# Reshaping an antibody interface with a bacterial DUF5615 protein

The starting design is an antibody Fv, with a heavy chain (HC) and a light chain (LC), modeled against a bacterial DUF5615 domain-containing protein.

Target: MKIKLDENMPAGLVKVLGNLGHDVVPVPDEGLGGRGDLEIWEAAQRVGRFLITQDLDFSDVYRYKPGTHNGIMVVRLRSPGRLALLEKVREIFQTEDTSKWRGSFIVLTDRKIRIRTPQAANAEN

Starting design: VH: QVQLLQSGAELVRPGASVTLSCKASGYTFTNHIMHWVKQTPVRGLDWIGAFYPLTDDSASNQKVKGRAILTADKSSSTAYMELRSLTSEDSAVYYCTRGLDGFTLDVWGTGTTVTVSS VL: DVLMTQTPLSLPVSLGGQASISCRSSQSLVDTDGDSRLEWYLQKPGQSPKLLIYKVSNRFSGVPDRFSGSGSGTDFTLKISRVETEDLGVYYCFQHLGDSATFGGGTKLEIK

Modelled complex:
């Protein structure tokens, strides 16, 4: 899967997710470091990448409706340190079927993953 | 079958450094965070820090920041802790311990006794 | 900087009796899903520590059901029913938030 990491995500995720077969680009490597959330979002959409972020400004599923974008995961851990964040994301990508994540709105919390797929969103009317 | 084998006792002088080793077996070394814990009779157990072999990321408590250097050799599945600028307060038993799920410490090494004496 | 306060420091108990150990944190340990990041460890004389209880109340593999954990937020309790000689040692509570962790000061369980 093609993934863009928001600049608040630990850089080690490039190696972790790359080893799992994903094409991962962090914000600094594309010259987007220090830019606002809207610019990061638009850049990810232009290149067709799934966005991983900790920014709660992305938490509104009705603003980021499944099927209208290339997919997003909002990571919401209690007091996340770098180690805890790396291990949690690695675990989820190893144990979940990520083939259904394109176009999805995903919230990852300490024990749960909540996935709103384009198909499930359409079934809800 | 998961085992953590620690290096033998160390006798060192104040101001010196010591490197403790912890050889892991029976699991995928790079998938688990390795932790280090200090034990003294007065304070009991004291968490020192952690190292993630997959990414080389580390964290440590503020009391030992800059003095405890956590590393690993992935080819030998061995974790290391270097303690610098030793004082008598560093005399303790030191454990390595595996994070089952990050910071849940499910397997413990046998401990290494460090004695700092002049 | 989460402080863990464990009481009592020493706990004499009769064989077959009950023991209760308290652990209090300086801040809430609740994660984003309502579980608390609190474990209990036992160190028997001459041994390395062993995991007993994780996520407040879950017994680790091989831990007898006479061990039970409870509590939430900042106040936690380990209870031991029908105390046996193999239960003697020092009990530690343990918190982990982010990339930081703290043990309680320990409670020595003794026969009296």

Every structure and binding effect here is computed, not measured. Numbering runs sequentially along each chain rather than following an antibody scheme.

HC CDR-H2 lies against the target helix carrying Arg82, Leu86 and Arg90, and LC CDR-L3 meets the start of that helix. The aspartate-rich LC CDR-L1 reaches the target loops around Arg78 and Arg111.

## Charged contacts across both chains

The first design changes HC Asp57 to Trp and LC Asp31 to His. Asp57 forms a salt bridge with target Arg82 and touches Leu86, while Asp31 sits against the like-charged target Asp110. Under these edits, predicted affinity falls sharply. No reliable pose emerges, so the lost salt bridge is only a possible cause.

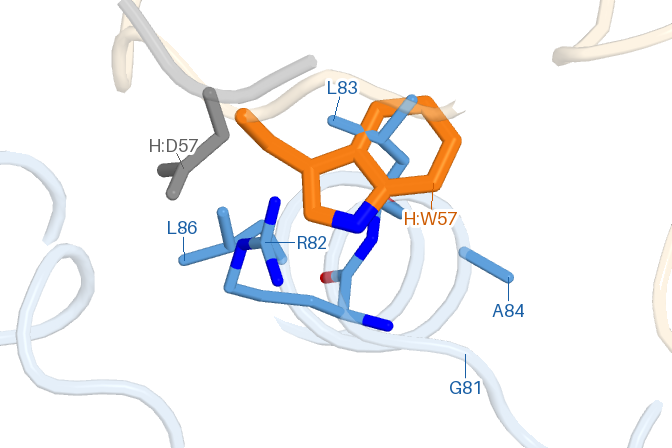
HC Asp57 to Trp, overlaid on the earlier pose near target Arg82 and Leu86, with the old side chain gray, the new one orange and target residues blue. In every panel, a dashed line is a polar contact in that particular model; only those that persist from model to model count as bonds in the text.

Next come HC Asp101 to Gly and LC Asp33 to Glu. Asp101 lies near target Glu91; Asp33 hydrogen-bonds along target Thr109 to Lys112 and pairs with Arg114. After these edits, the antibody is predicted to bind about as before. Glu33 keeps the Thr109 bond but loses the salt bridge, while Gly101 removes a possible repulsion. The effects may cancel, or both may be small.

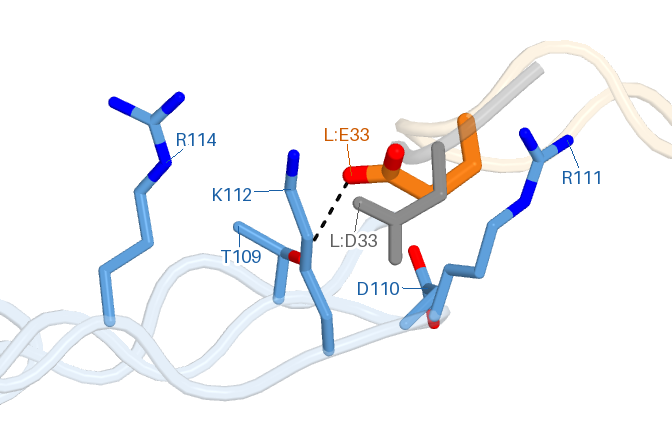
LC Asp33 to Glu beside target Thr109, Arg111 and Arg114.

LC Val30 to Glu alters a residue whose backbone bonds to target Arg78. In summary, predicted binding stays level. The bond survives, as expected of a backbone contact, and LC Asp33 loses its bridge to target Arg114 at no evident cost.

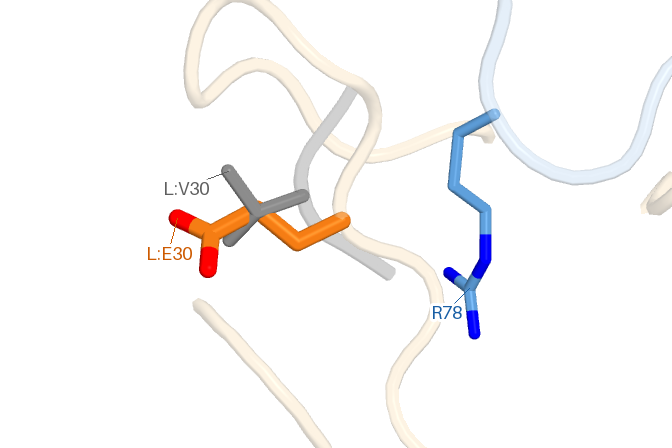
LC Val30 to Glu beside target Arg78.

HC Asp57 to Ser replaces the partner of target Arg82, while LC Gly98 to His alters a residue bonded backbone to backbone with target Ser79. Should both be made, recognition is expected to deteriorate greatly. The model finds no dependable pose. The acid, the glycine's small size or both may matter.

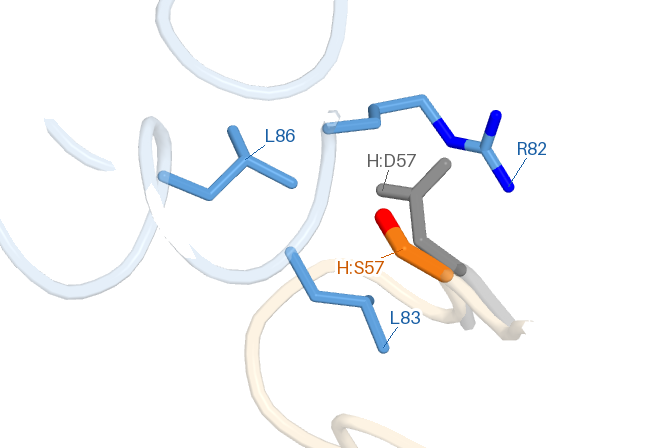
HC Asp57 to Ser, overlaid on the earlier pose near target Arg82 and Leu86.

## The helical face and neighboring loops

HC Ala50 to Tyr comes with HC Tyr52 to Phe. Ala50 grazes target Leu83; Tyr52 rests on target Leu86 and Glu87 and hydrogen-bonds to Arg90. Modeling suggests that the pair binds far more loosely than the best design so far, still the starting one. Crowding at position 50 is plausible, but the pose is too uncertain to show it.

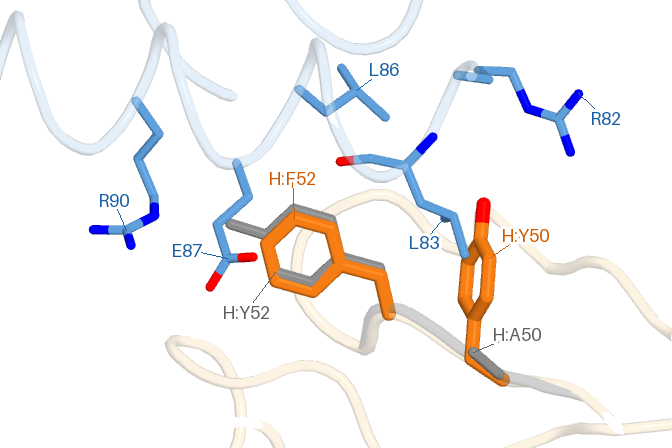
HC Ala50 to Tyr and Tyr52 to Phe, overlaid on the earlier pose near target Leu83, Leu86 and Arg90.

Another design changes HC Tyr52 to Leu, removing that ring, and HC Asp101 to Ser, removing the acid near target Glu91. For this variant, predicted binding is essentially unchanged. Leu52 keeps only the target Leu86 contact. Either the others matter little, or reduced repulsion at position 101 compensates.

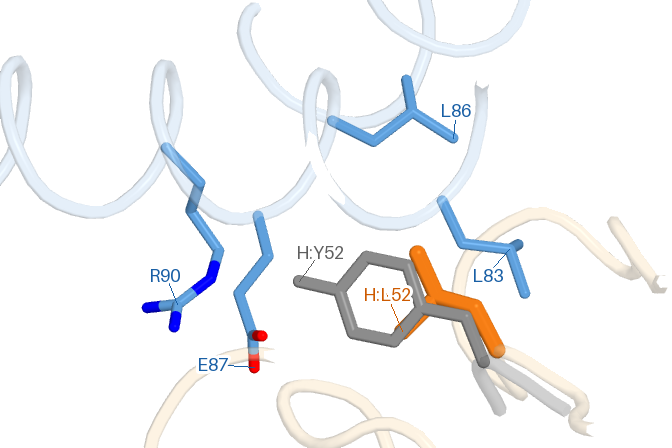
HC Tyr52 to Leu beside target Leu86, Glu87 and Arg90.

HC Leu54 to Ser is paired with LC Lys55 to Thr. Leu54 leans on target Val16, and Lys55 lies near the like-charged target Arg111. Under these edits, computed affinity goes down. Ser54 only brushes the target and Thr55 makes no lasting contact, so lost hydrophobic packing may outweigh any charge relief.

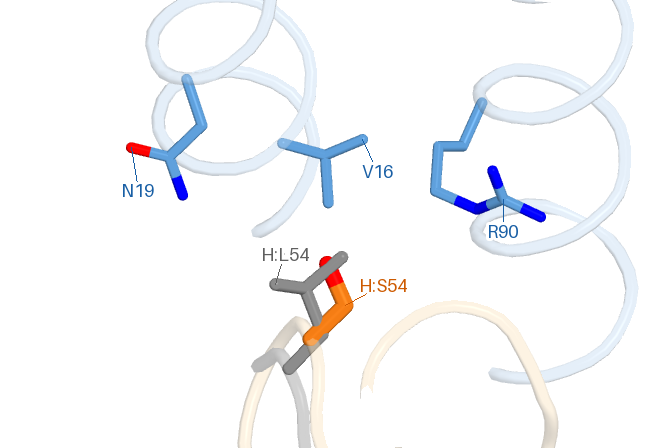
HC Leu54 to Ser beside target Val16, Asn19 and Arg90.

The next edits are LC Thr32 to Tyr and LC Lys55 to Tyr. Thr32 hydrogen-bonds to target Arg76 and Asp110 and touches Leu77, Arg78 and Thr109; Lys55 faces target Arg111. After these edits, the antibody is predicted to bind tighter, and both are carried forward. Tyr32 lies along target Arg76 to Arg78, keeping its backbone bond to Asp110, and Tyr55 rests against target Arg111. Aromatic rings pack well against arginine, which may explain the gain, though neither edit is tested alone.

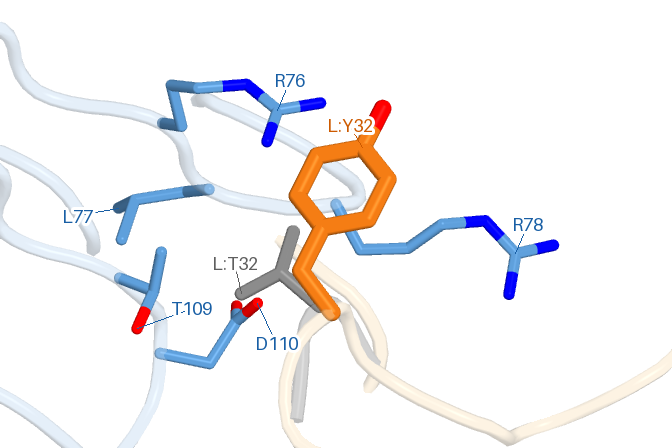
LC Thr32 to Tyr beside target Arg76, Leu77, Arg78 and Asp110.

HC Asn31 to Trp enlarges a CDR-H1 residue that skims target Glu87, Arg90 and Gln94. The predicted direction for binding is downward. Trp31 settles against target Arg90, while HC Thr55 loses target Gly12. Packing is also gained nearby, so the contacts do not readily explain the decline.

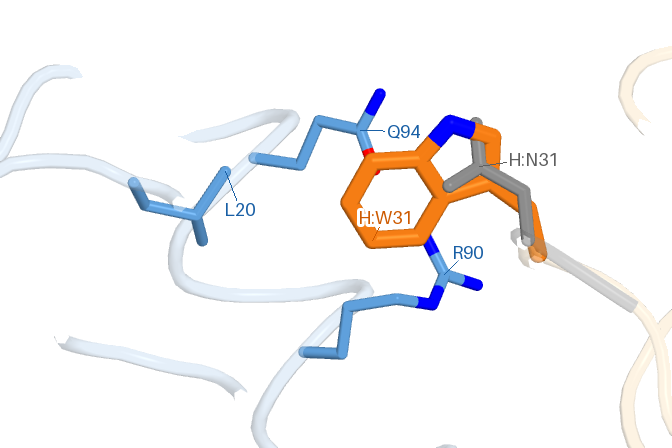
HC Asn31 to Trp beside target Leu20, Arg90 and Gln94.

HC Asn31 to Ala trims that same lightly engaged residue, and LC Asp33 to Asn neutralizes the partner of target Arg114. Should both be made, modeled recognition will deteriorate severely. The Ala31 backbone bonds to target Arg90; Asn33 keeps target Thr109 but loses the salt bridge and the bond to the Lys112 backbone. Earlier designs shed that bridge without penalty, so negative charge near this basic patch may matter more than the specific pairing. Ala31 could also contribute.

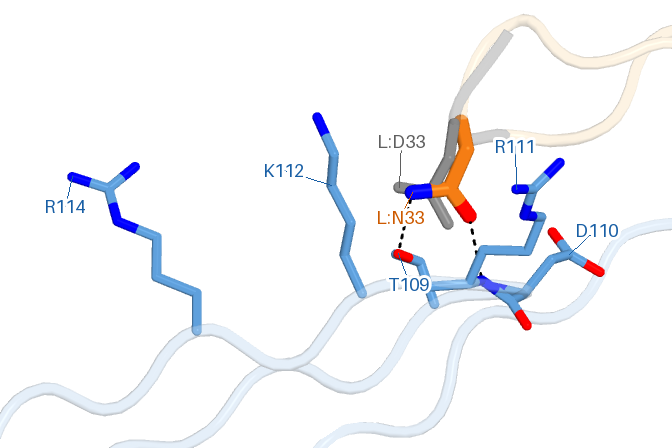
LC Asp33 to Asn beside target Thr109, Lys112 and Arg114.

HC Tyr52 to Leu returns, now with LC Asp99 to Phe. Tyr52 contacts target Leu86 and Arg90, while Asp99 hydrogen-bonds to the backbone of target Arg82, Leu83 and Ala84. The modeled complex suggests much looser binding than in the best design so far. Leu52 retains target Leu86, but Phe99 touches only target Gly81. Since Leu52 is tolerated in another pairing, suspicion falls on Phe99: aspartate can cap the exposed backbone amides at a helix's start, and phenylalanine cannot.

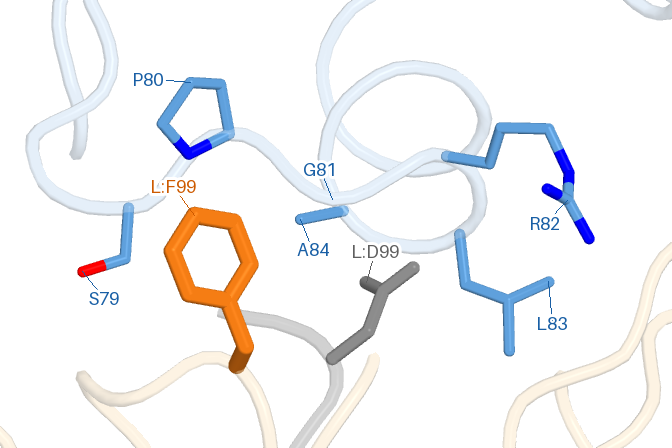
LC Asp99 to Phe beside target Gly81, Arg82, Leu83 and Ala84.

HC Tyr52 to Phe, now alone, removes the hydroxyl that bonds to target Arg90. For this variant, predicted binding improves, and the edit is kept. Phe52 still rests on target Leu86, so the hydroxyl's bond may not repay the cost of shedding water. This also points to HC Tyr50 as the likelier problem in the earlier pairing.

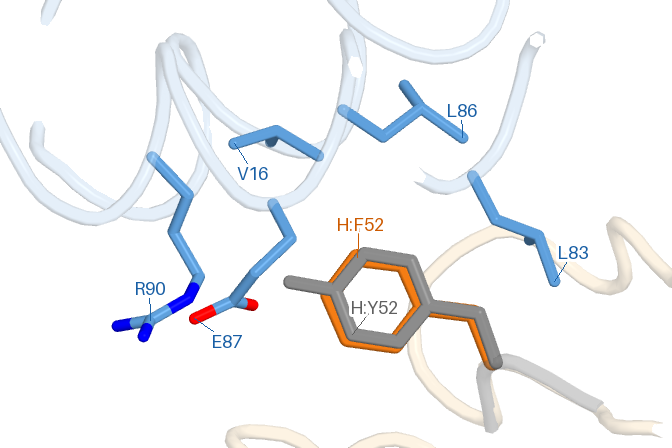
HC Tyr52 to Phe beside target Leu86, Glu87 and Arg90.

## Around target Arg78 and Ala84

LC Leu97 to Asp replaces a side chain lying against target Arg78. Under this edit, predicted affinity holds steady, and Leu97 stays. Asp97 hydrogen-bonds to target Ser79 instead, apparently an even trade.

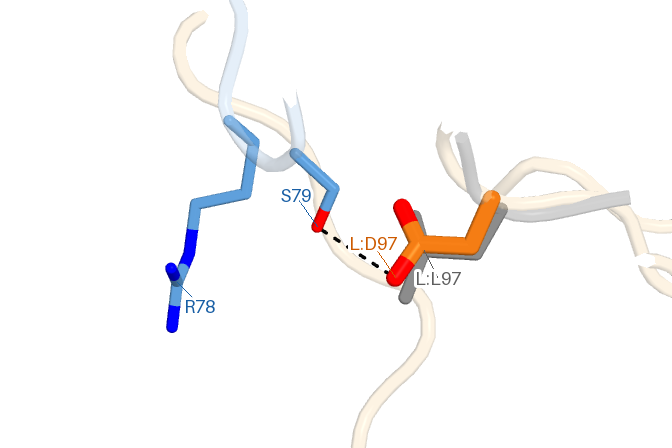
LC Leu97 to Asp beside target Arg78 and Ser79.

LC Ser28 to Arg accompanies LC Asp31 to Asn. The Ser28 backbone bonds to target Arg78, and Asp31 adjoins target Asp110. After these edits, the antibody is expected to bind far more loosely. Asn31 touches both target residues, but Arg28 loses the backbone bond, and LC Tyr32 loses its own to Asp110. A more positive CDR-L1 may suit this arginine-rich surface poorly.

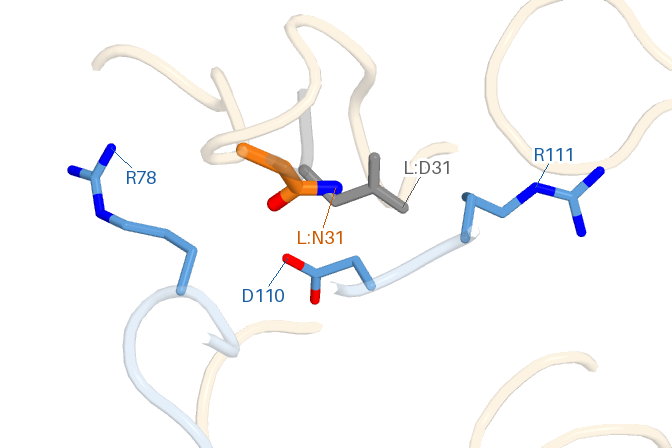
LC Asp31 to Asn beside target Arg78, Asp110 and Arg111.

HC Gly102 to His adds a side chain where CDR-H3 just reaches target Glu87. In short, predicted binding moves downward. His102 meets target Ala84, while LC Leu97 loses target Arg78, suggesting that the added bulk disturbs neighboring packing.

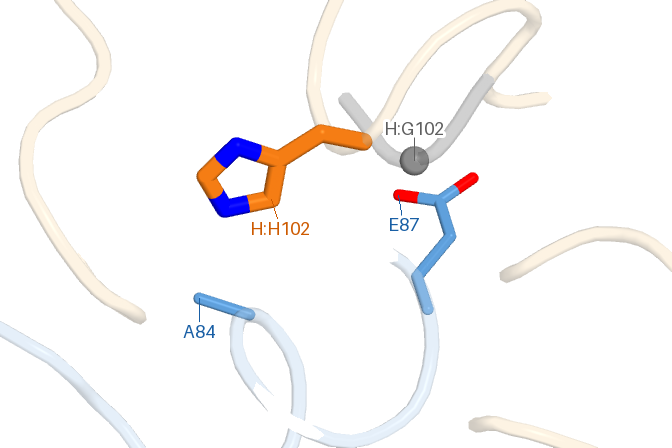
HC Gly102 to His beside target Ala84 and Glu87.

LC His96 to Arg is combined with LC Leu97 to Tyr. His96 has no persistent target contact, and Leu97 lies against target Arg78. Should both be made, recognition is predicted to improve, so both are kept. Arg96 forms a salt bridge with target Asp110, bonds to the backbone of Arg78 and Ser79, and touches Ala84. Tyr97 rests on target Ser79. The arginine's network is an appealing explanation, but the edits are not separated.

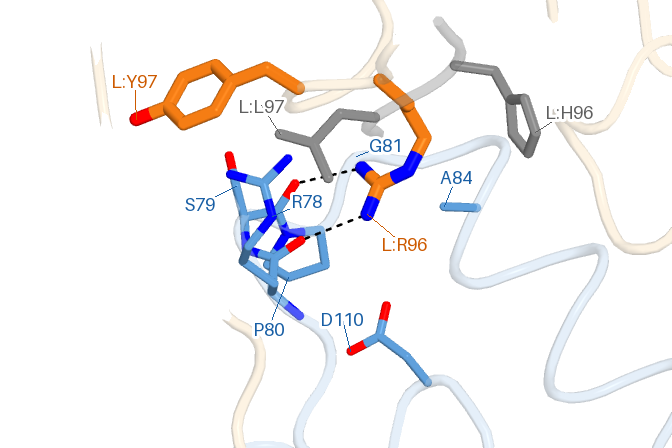
LC His96 to Arg and Leu97 to Tyr beside target Arg78, Ser79, Ala84 and Asp110.

## The whole interface

The best design overall carries HC Tyr52 to Phe together with LC Thr32 to Tyr, Lys55 to Tyr, His96 to Arg and Leu97 to Tyr. Its interface is modeled confidently, and its predicted binding is far better than the starting design's.

Final design: VH: QVQLLQSGAELVRPGASVTLSCKASGYTFTNHIMHWVKQTPVRGLDWIGAFFPLTDDSASNQKVKGRAILTADKSSSTAYMELRSLTSEDSAVYYCTRGLDGFTLDVWGTGTTVTVSS VL: DVLMTQTPLSLPVSLGGQASISCRSSQSLVDYDGDSRLEWYLQKPGQSPKLLIYYVSNRFSGVPDRFSGSGSGTDFTLKISRVETEDLGVYYCFQRYGDSATFGGGTKLEIK

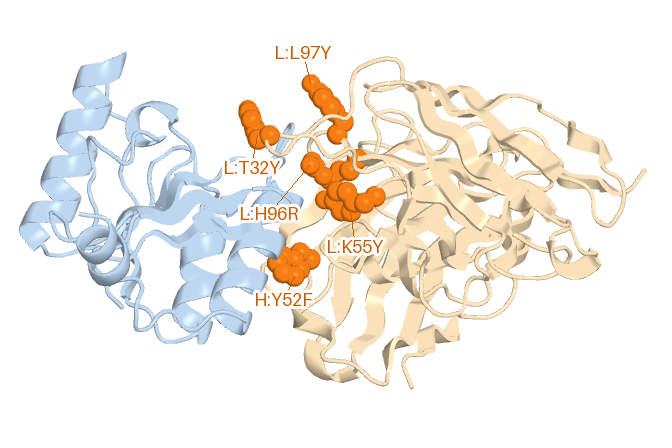
The final complex, with the target pale blue, the antibody pale orange and side chains that differ from the start as orange spheres.

On the target's helical face, the predictions favor hydrophobic side chains: HC Phe52 against Leu86 and probably HC Leu54 against Val16. Along the target's loops, they favor tyrosines at LC 32 and 55 against Arg76 and Arg111, and LC Arg96 with Tyr97 reaching Asp110 and Ser79.

They also favor keeping acids at HC 57 and LC 31, 33 and 99, and glycine at LC 98, though that evidence comes from paired edits. They argue against bulky side chains at HC 31, HC 102 and probably HC 50, and against making CDR-L1 more positive.